The surface this nanobody covers on its target, a phosphohydrolase from Bacteroidales, is built from helices and neighbouring loops, with charged side chains set among hydrophobic ones. Every structure and binding effect here is inferred by computation, not observed in an experiment.

The target's sequence: MTKIVYAAGSVAHKLHTGQMDKGGNDYFESHLLKVASRGFDWKEKVVGFLHDASEDCDVTVEDVLRMLDAEISKVVENPEENWWEEWMEDIDVYPCEVTHSITDEEREELKNALNLLNHHTASSREEYIAHISENRLALRVKMHDLENNMDLTRIPQPTAKDFARVERYRREYEFLTNALHNCVSG

The starting nanobody: QVQLQESGGGLVQPGGSLRLSCAASGRTYDILVMGWFRQAPGKGREFVASIFTVLGKTDYTDSVKGRFTISRDNAKNTMYLQMNNLKPEDTATYYCARIKNYRSIRDVDYYAHWGQGTQVTVSS

Predicted complex (target, then binder):
């Protein structure tokens, strides 16, 4: 689990190199790391790191998952190789937990959530949010994403468009919260 | 911090072949994509081919598909461009580079750490 989460963060950090948020902050640090840090388990953290990769970069979800597999293999083959970065101290992982390889079932779960979180896969914003609400992993990660995106303090001088966007996010967040409460698993 | 050096250019007759090399030194472990570009006199640099360093996934501009093959030897940190059935319009200075922004694999503006270039001349 720990090395899988760090591998996902490393892939995201590389893919989003040089990308900035609306406030001019480094996108990995201001968004992806924050979203992943809100994750409850390793799947939410991994998807949190990777949820914008196929949307923002010229890669498919399958490319991203193959990069994740390769990055995990580097850590296993070279455990003393130092690719540690300061951001790794900011992610809450349980170092005493036993780690394992991603099973085919787990990989399919990550793939499905990542596909749903790419807004290009839906015909409208409403359809996008509705499809996400039917998948617990995507739902949880999208709530973390919206929590970060609603933080206007990252934008020094918010415009009327910024306030309107945050109001839409607030309505979507409420919808997802209600969908989560209607589920027996959490 | 990464340094790239092209080699293998030369003068060749139409229909001939050349193999270009791009040797990488320095810090290469975080490079996910490398590419070949070319520049004919009076023109801008244009995309020729790219390769994902770990995945092996390749991409080619239409005019070279089936004639050029990009590959990489990870042990040697060297990328190759095998150019077969060369045509006069392939005459250019060929450059290798690493990607610096993954928004587009084909966009010259998203590549950096350019080598010095190697001349390929295809002439009767």
């Amino acid at each position: 689990m720990t090395k899988i989460v760090y591998a996902a963060g490393s892939v995201a950090h590389k893919l989003h190199t040089g990308q900035m948020d609306k406030g001019g902050n480094d996108y990995f640090e201001s968004h992806l790391l924050k979203v992943a840090s809100r994750g409850f388990d390793w799947k939410e953290k991994v998807v949190g790191f990777l949820h914008d990769a196929s949307e923002d970069c010229d890669v498919t979800v399958e490319d991203v998952l193959r990069m994740l597999d390769a990055e995990i293999s580097k850590v296993v083959e070279n455990p003393e190789e130092n690719w540690w970065e300061e951001w790794m101290e900011d992610i809450d992982v349980y170092p005493c937990e036993v780690t394992h390889s991603i099973t085919d079932e787990e990989r399919e779960e990550l793939k499905n959530a990542l596909n749903l979180l790419n807004h290009h896969t839906a015909s409208s914003r409403e359809e996008y949010i509705a499809h996400i609400s039917e998948n617990r992993l995507a739902l949880r990660v999208k709530m973390h994403d919206l929590e970060n995106n609603m933080d206007l303090t990252r934008i020094p001088q918010p415009t009327a468009k910024d306030f309107a966007r945050v109001e839409r996010y607030r309505r979507e967040y409420e919808f997802l919260t209600n969908a989560l409460h209607n589920c027996v698993s959490g | 911090q990464v340094q790239l050096q092209e080699s293998g250019g030369g003068l060749v007759q139409p229909g001939g072949s050349l193999r270009l090399s791009c040797a990488a030194s320095g810090r290469t472990y975080d490079i996910l994509v490398m590419g070949w570009f070319r520049q004919a006199p009076g023109k801008g640099r244009e995309f020729v081919a790219s390769i994902f360093t770990v995945l092996g996934k390749t991409d080619y501009t239409d005019s070279v598909k089936g004639r050029f093959t990009i590959s990489r030897d990870n042990a040697k940190n060297t990328m190759y461009l095998q150019m077969n059935n060369l045509k006069p319009e392939d005459t250019a200075t060929y450059y290798c580079a690493r990607i610096k922004n993954y928004r587009s694999i084909r966009d010259v503006d998203y590549y950096a750490h350019w080598g010095q270039g190697t001349q390929v001349t295809v002439s009767s």

Residues are numbered sequentially along each chain, with no antibody numbering scheme. Each round makes one or more swaps in the template, the best binder so far, and is judged against it.

## Round 1: position 29

What is the binding outcome of asparagine in place of Tyr29? A large predicted reduction. This CDR1 tyrosine only grazes the target's Lys14 and Lys74, yet with asparagine no reliable binding arrangement emerges. Such light contacts hardly explain the loss; perhaps the ring supports its own loop.

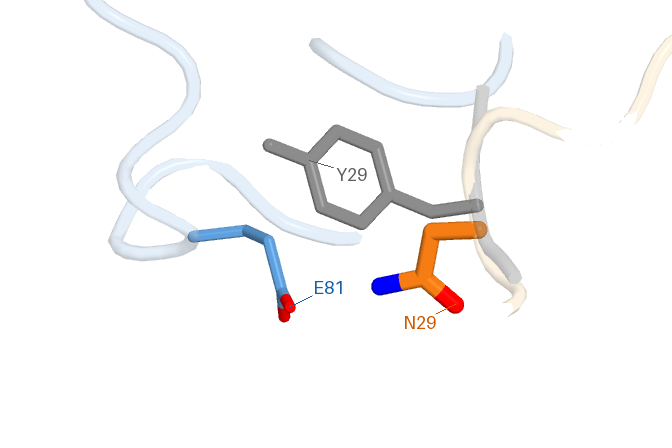
Asparagine in place of Tyr29, overlaid on the template's pose near the target's Glu81, with the old side chain gray, the new one orange and the target blue. Here and below, any dashes link polar atoms that lie close in one sampled model; some don't hold up in repeat predictions, and the text doesn't count them.

## Round 2: position 57

Should we worry about serine in place of Lys57? Yes, binding is predicted to worsen greatly. This CDR2 lysine forms a salt bridge with the target's Asp63, and the variant cannot be placed confidently. Serine is short and uncharged, so losing that charge pair is the likely cause.

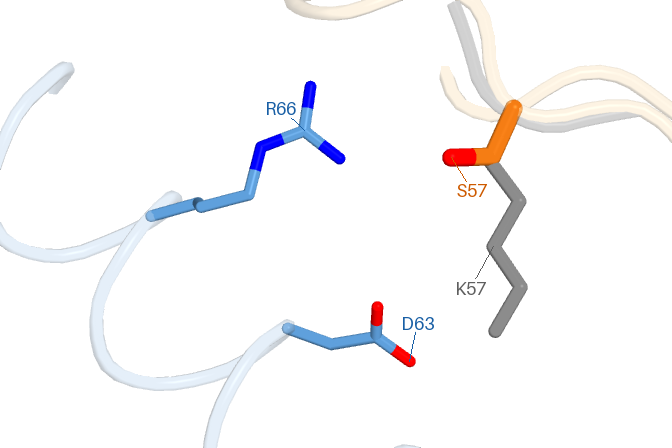
Serine in place of Lys57, overlaid on the template's pose, with the target's Asp63 and Arg66.

## Round 3: position 54

A basic question: what does threonine in place of Val54 do to affinity? It leaves predicted affinity about the same. Both residues just brush the target's Ala70 from CDR2. They are similar in shape, and so marginal a contact seems indifferent to a hydroxyl replacing a methyl. The template keeps valine.

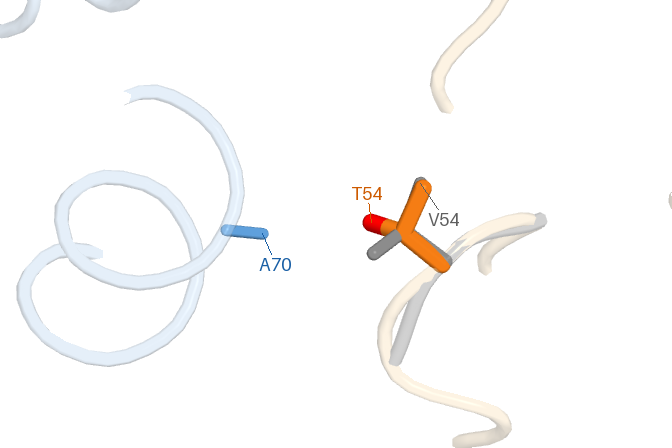
Threonine in place of Val54, beside the target's Ala70.

## Round 4: position 55

What comes of valine in place of Leu55? A reduction in predicted binding. From CDR2, leucine lies against the target's helical Asp63, Arg66 and Met67, with a backbone hydrogen bond to Arg66. Valine still meets Arg66 and Met67 but loses Asp63 and the hydrogen bond. Being a carbon shorter, it probably cannot span the patch.

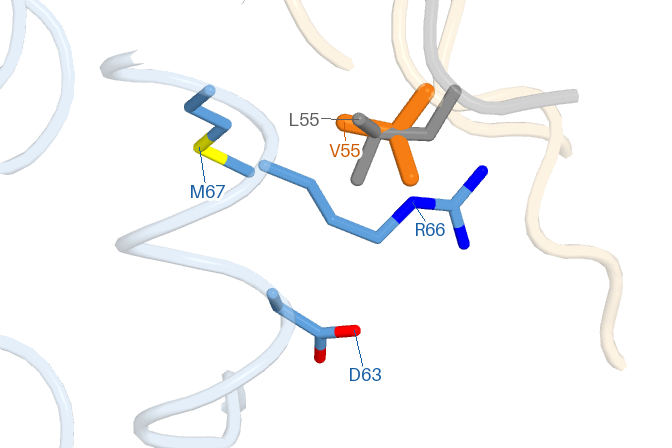
Valine in place of Leu55, with the target's Asp63, Arg66 and Met67.

## Round 5: position 109

Might glutamate in place of Asp109 wreck binding? No, it is predicted to enhance it, and Glu109 enters the template. Neither residue keeps a steady contact with the target, so the interface offers no explanation. The same charge on a longer side chain may suit CDR3 itself, but that is conjecture.

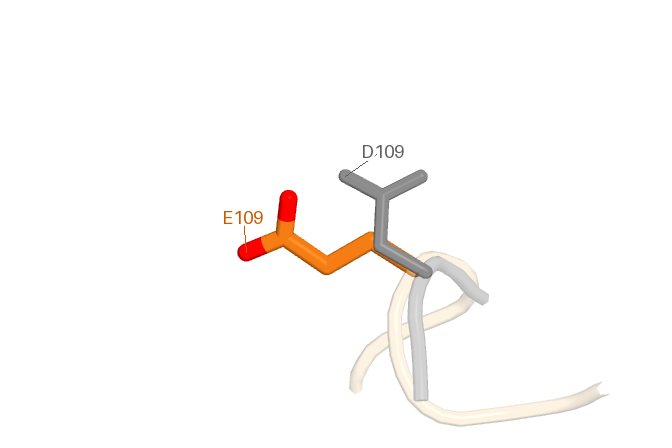
Glutamate in place of Asp109, with no target residue near enough to draw.

## Round 6: position 102

What does valine in place of Tyr102 do to affinity? It reduces it sharply, in the prediction. This CDR3 tyrosine rests on the target's Lys14, Leu15 and Cys57, while its backbone hydrogen-bonds to the backbone of Asp58. With valine, the complex has no dependable geometry. A small branched side chain presumably cannot cover the surface that the flat ring does.

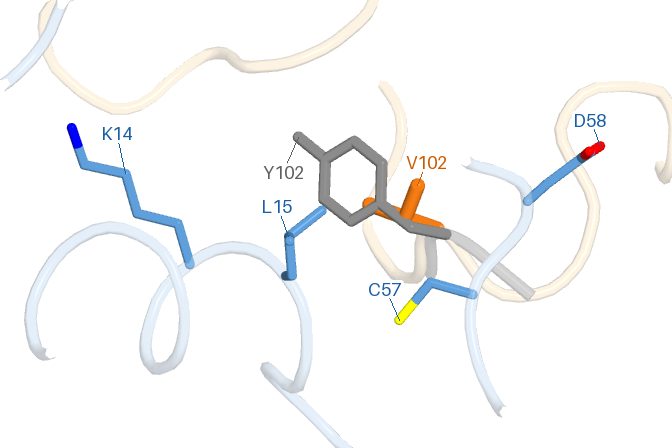
Valine in place of Tyr102, with the target's Lys14, Leu15, Cys57 and Asp58.

## Round 7: positions 103 and 105

What is the outcome of tyrosine in place of Arg103 together with arginine in place of Ile105? A large drop in predicted binding. In CDR3, Arg103 skims the target's Asp56, Cys57 and Asp58, while Ile105 leans on Asp58 and hydrogen-bonds to it through the backbone. The variant finds no convincing fit. Removing a positive charge near the aspartates could be responsible, as could replacing a compact hydrophobic residue; the pair cannot tell us which.

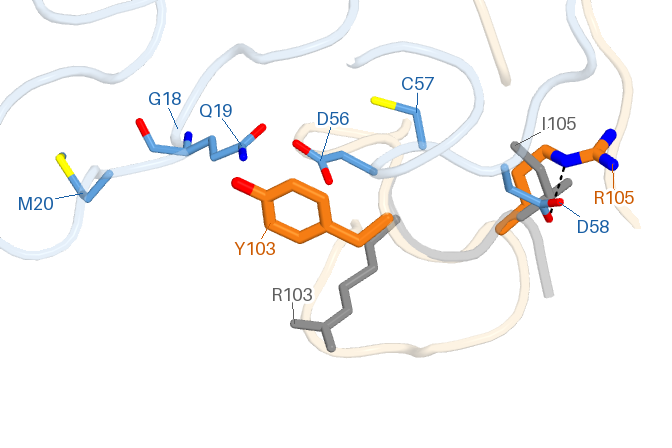
Tyrosine in place of Arg103 and arginine in place of Ile105, with target residues including Asp56, Cys57 and Asp58.

## Round 8: position 101

Is serine in place of Asn101 cause for concern? Yes, binding is expected to weaken. The CDR3 asparagine lightly touches the target's Thr17, whereas the shorter serine holds no lasting contact. That small loss may be only part of the reason, since asparagine could also help shape the loop.

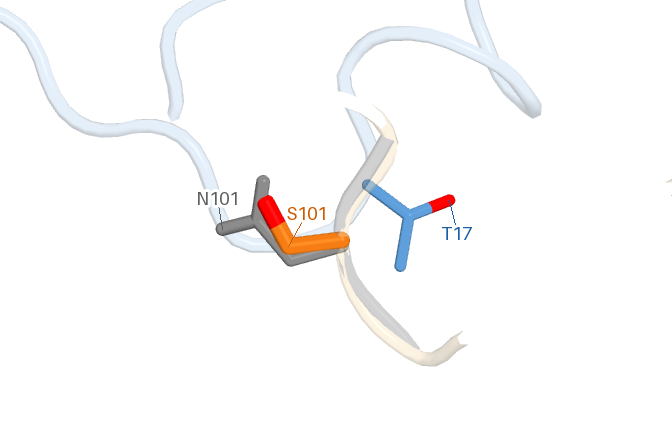
Serine in place of Asn101, near the target's Thr17.

## Round 9: position 102

And what does histidine in place of Tyr102 do to affinity? It leaves the computed affinity essentially alone. Histidine gives up tyrosine's packing against the target's Lys14, but keeps Leu15, Cys57 and the backbone bond with Asp58, and adds a hydrogen bond to Leu15's backbone. Unlike valine, it offers a flat aromatic ring, which may be what matters. Tyrosine stays in the template.

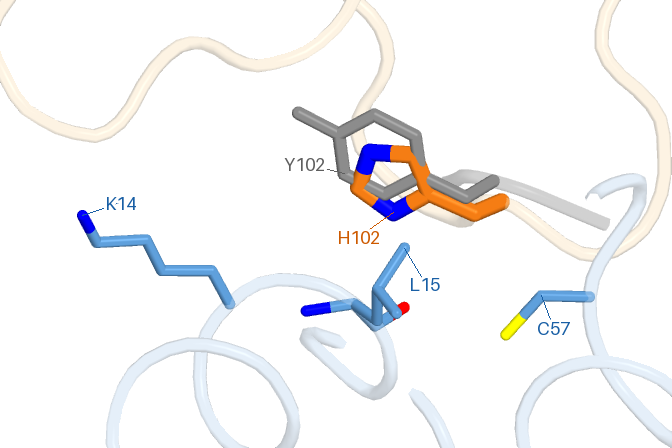
Histidine in place of Tyr102, with the target's Lys14, Leu15 and Cys57.

## Round 10: position 55

What follows from isoleucine in place of Leu55? A predicted improvement, which we carry forward. Like leucine, it contacts the target's Asp63, Arg66 and Met67 and makes the backbone hydrogen bond to Arg66, so the contacts do not distinguish them. Valine shares isoleucine's branching near the backbone yet fared worse, suggesting that shape helps only when the side chain is long enough.

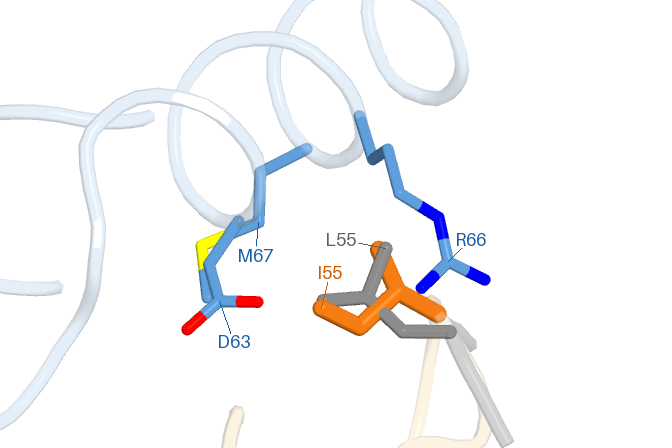
Isoleucine in place of Leu55, with the target's Asp63, Arg66 and Met67.

## Round 11: positions 30 and 32

Should we be uneasy about glutamine in place of Asp30 with tryptophan in place of Leu32? Yes, predicted binding is far worse. Both original CDR1 residues sit against the target's Lys14, and Leu32 also meets Leu15. After the swaps, the nanobody's placement is uncertain. Glutamine removes a negative charge beside a lysine, and tryptophan may be too bulky, but neither is tested alone.

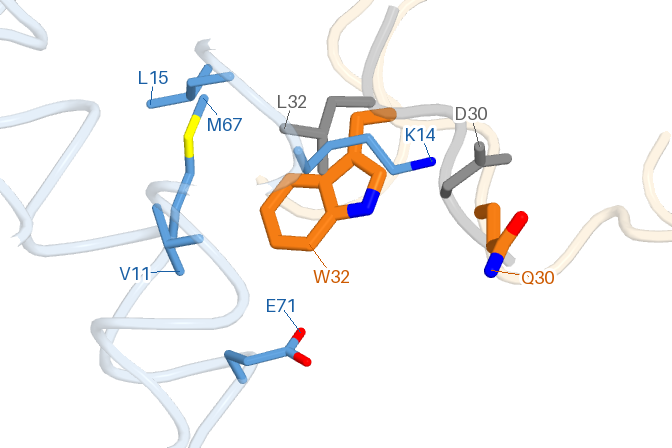
Glutamine in place of Asp30 and tryptophan in place of Leu32, with target residues including Lys14, Leu15 and Met67.

## Round 12: positions 103 and 105

What do lysine in place of Arg103 and leucine in place of Ile105 do to affinity? They raise it, by prediction, and both join the template. Lysine grazes the target's Asp56, Cys57 and Asp58 as arginine did, and leucine retains the packing and backbone hydrogen bond with Asp58. Unlike round 7, this pair preserves a positive residue at 103 and a hydrophobic one at 105. The unchanged contacts do not explain the gain, and the credit belongs to the pair.

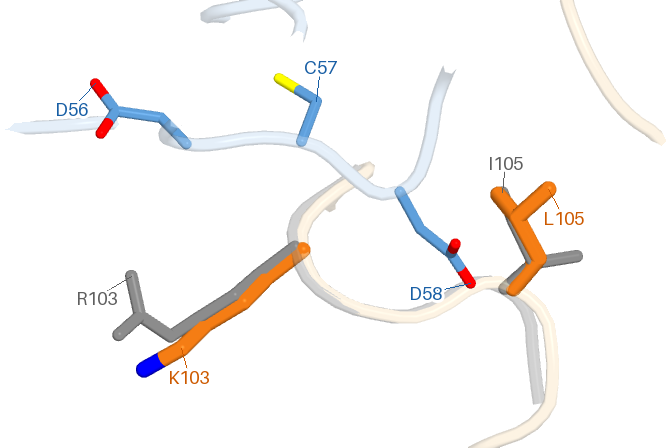
Lysine in place of Arg103 and leucine in place of Ile105, with the target's Asp56, Cys57 and Asp58.

## Round 13: position 55

What is the outcome of leucine in place of Ile55? A reduction in modelled binding. Again both residues meet the target's Asp63, Arg66 and Met67, with the same backbone bond to Arg66. This reversal agrees with round 10: the preference for isoleucine, perhaps a matter of finer fit, survives the intervening CDR3 changes.

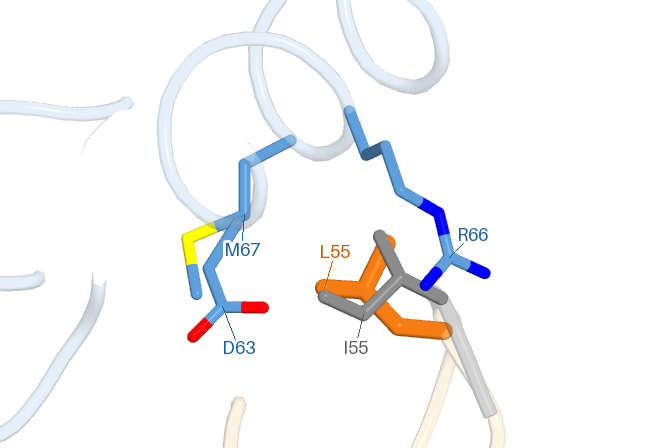
Leucine in place of Ile55, with the target's Asp63, Arg66 and Met67.

## Round 14: positions 102 and 104

Could aspartate in place of Tyr102, with asparagine in place of Ser104, spoil binding? Yes, it is predicted to deteriorate greatly. In the current template, Tyr102 covers the target's Leu15, Thr17 and Cys57 and pairs backbones with Asp58, which Ser104 only brushes. The variant yields no trustworthy complex. Trading a ring for a negative charge near the target's aspartates is a plausible cause, though Asn104 may contribute.

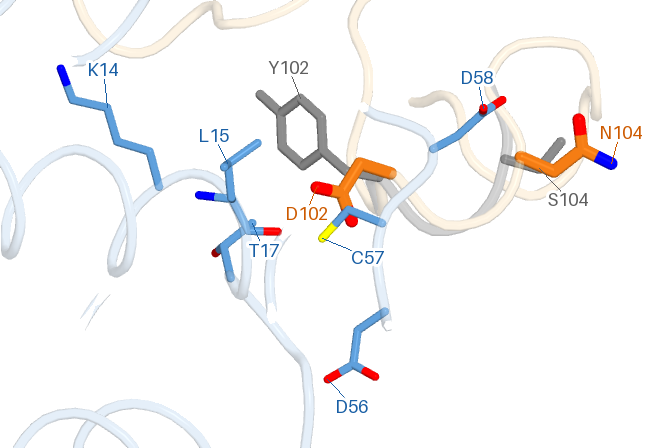
Aspartate in place of Tyr102 and asparagine in place of Ser104, overlaid on the template's pose, with target residues including Leu15, Thr17, Cys57 and Asp58.

## Round 15: positions 32 and 102

What happens to affinity with phenylalanine in place of Leu32 and asparagine in place of Tyr102? Predicted affinity falls steeply. Leu32 now nestles against the target's Lys14, Leu15 and Met67, whereas phenylalanine scarcely reaches Lys14. Asparagine loses Thr17 but keeps Leu15, Cys57 and the Asp58 backbone bond, and gains hydrogen bonds to the backbones of Lys14 and Leu15. These apparently cannot compensate for lost packing, although we cannot apportion blame between the swaps.

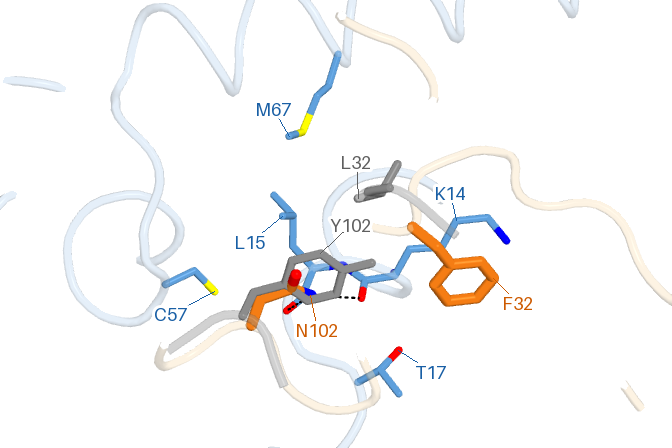
Phenylalanine in place of Leu32 and asparagine in place of Tyr102, with the target's Lys14, Leu15, Thr17, Cys57 and Met67.

## Round 16: positions 104 and 105

What comes of threonine in place of Ser104 with isoleucine in place of Leu105? A predicted reduction. Position 104 still skims the target's Asp58, and 105 keeps its packing and backbone bond there, so the contacts leave this unexplained. The result fits a preference for leucine at 105, but threonine could equally be responsible.

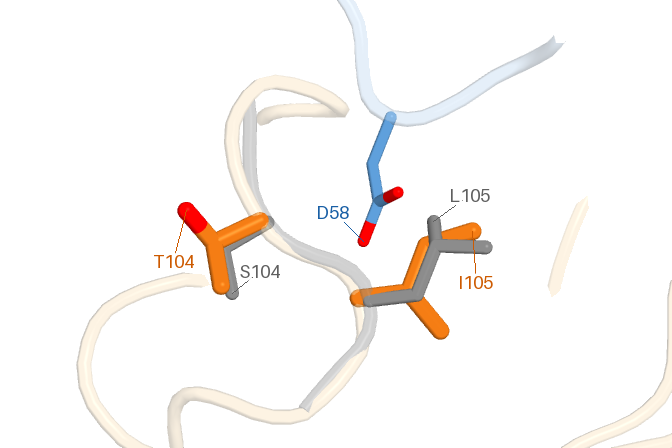
Threonine in place of Ser104 and isoleucine in place of Leu105, beside the target's Asp58.

## What the target wants

The best design is the template from round 12, carrying Ile55, Lys103, Leu105 and Glu109. It is predicted to bind far better than the start, with a confidently modelled interface.

Its sequence: QVQLQESGGGLVQPGGSLRLSCAASGRTYDILVMGWFRQAPGKGREFVASIFTVIGKTDYTDSVKGRFTISRDNAKNTMYLQMNNLKPEDTATYYCARIKNYKSLRDVEYYAHWGQGTQVTVSS

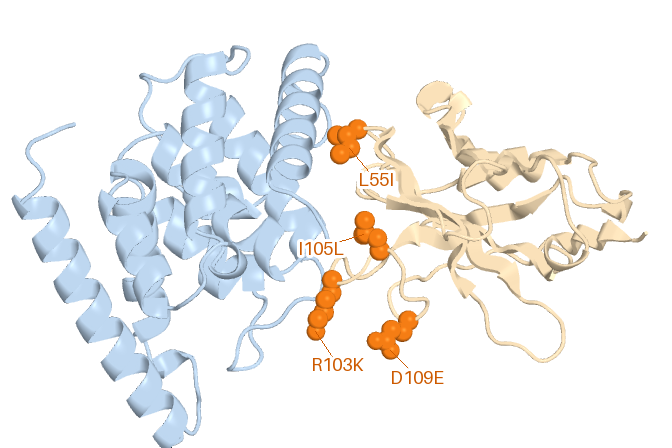
The final complex, with the target pale blue, the binder pale orange and side chains that differ from the start as orange spheres.

Against the target's helices, the predictions favor hydrophobic packing beside a charge pair. The binder's Leu32 covers Lys14, Leu15 and Met67; its Phe52, never varied, covers Met67 and the loop residue Val59. Position 55 prefers isoleucine to leucine or valine, and the binder's Lys57 supplies the positive charge for Asp63.

Around the target's Cys57 and Asp58, they favor an aromatic ring at binder position 102, tyrosine or histidine, followed by positive Lys103, small Ser104 and hydrophobic Leu105, with the backbones of 102 and 105 bonding to Asp58. Glu109 is favored without any steady contact.

They argue against shortening the binder's Tyr29, Lys57 or Asn101, or removing the ring at 102. Large aromatics at 32 and arginine at 105 also look risky, though each appears only in paired swaps. Here, every predicted gain comes from preserving a side chain's chemistry while adjusting its shape.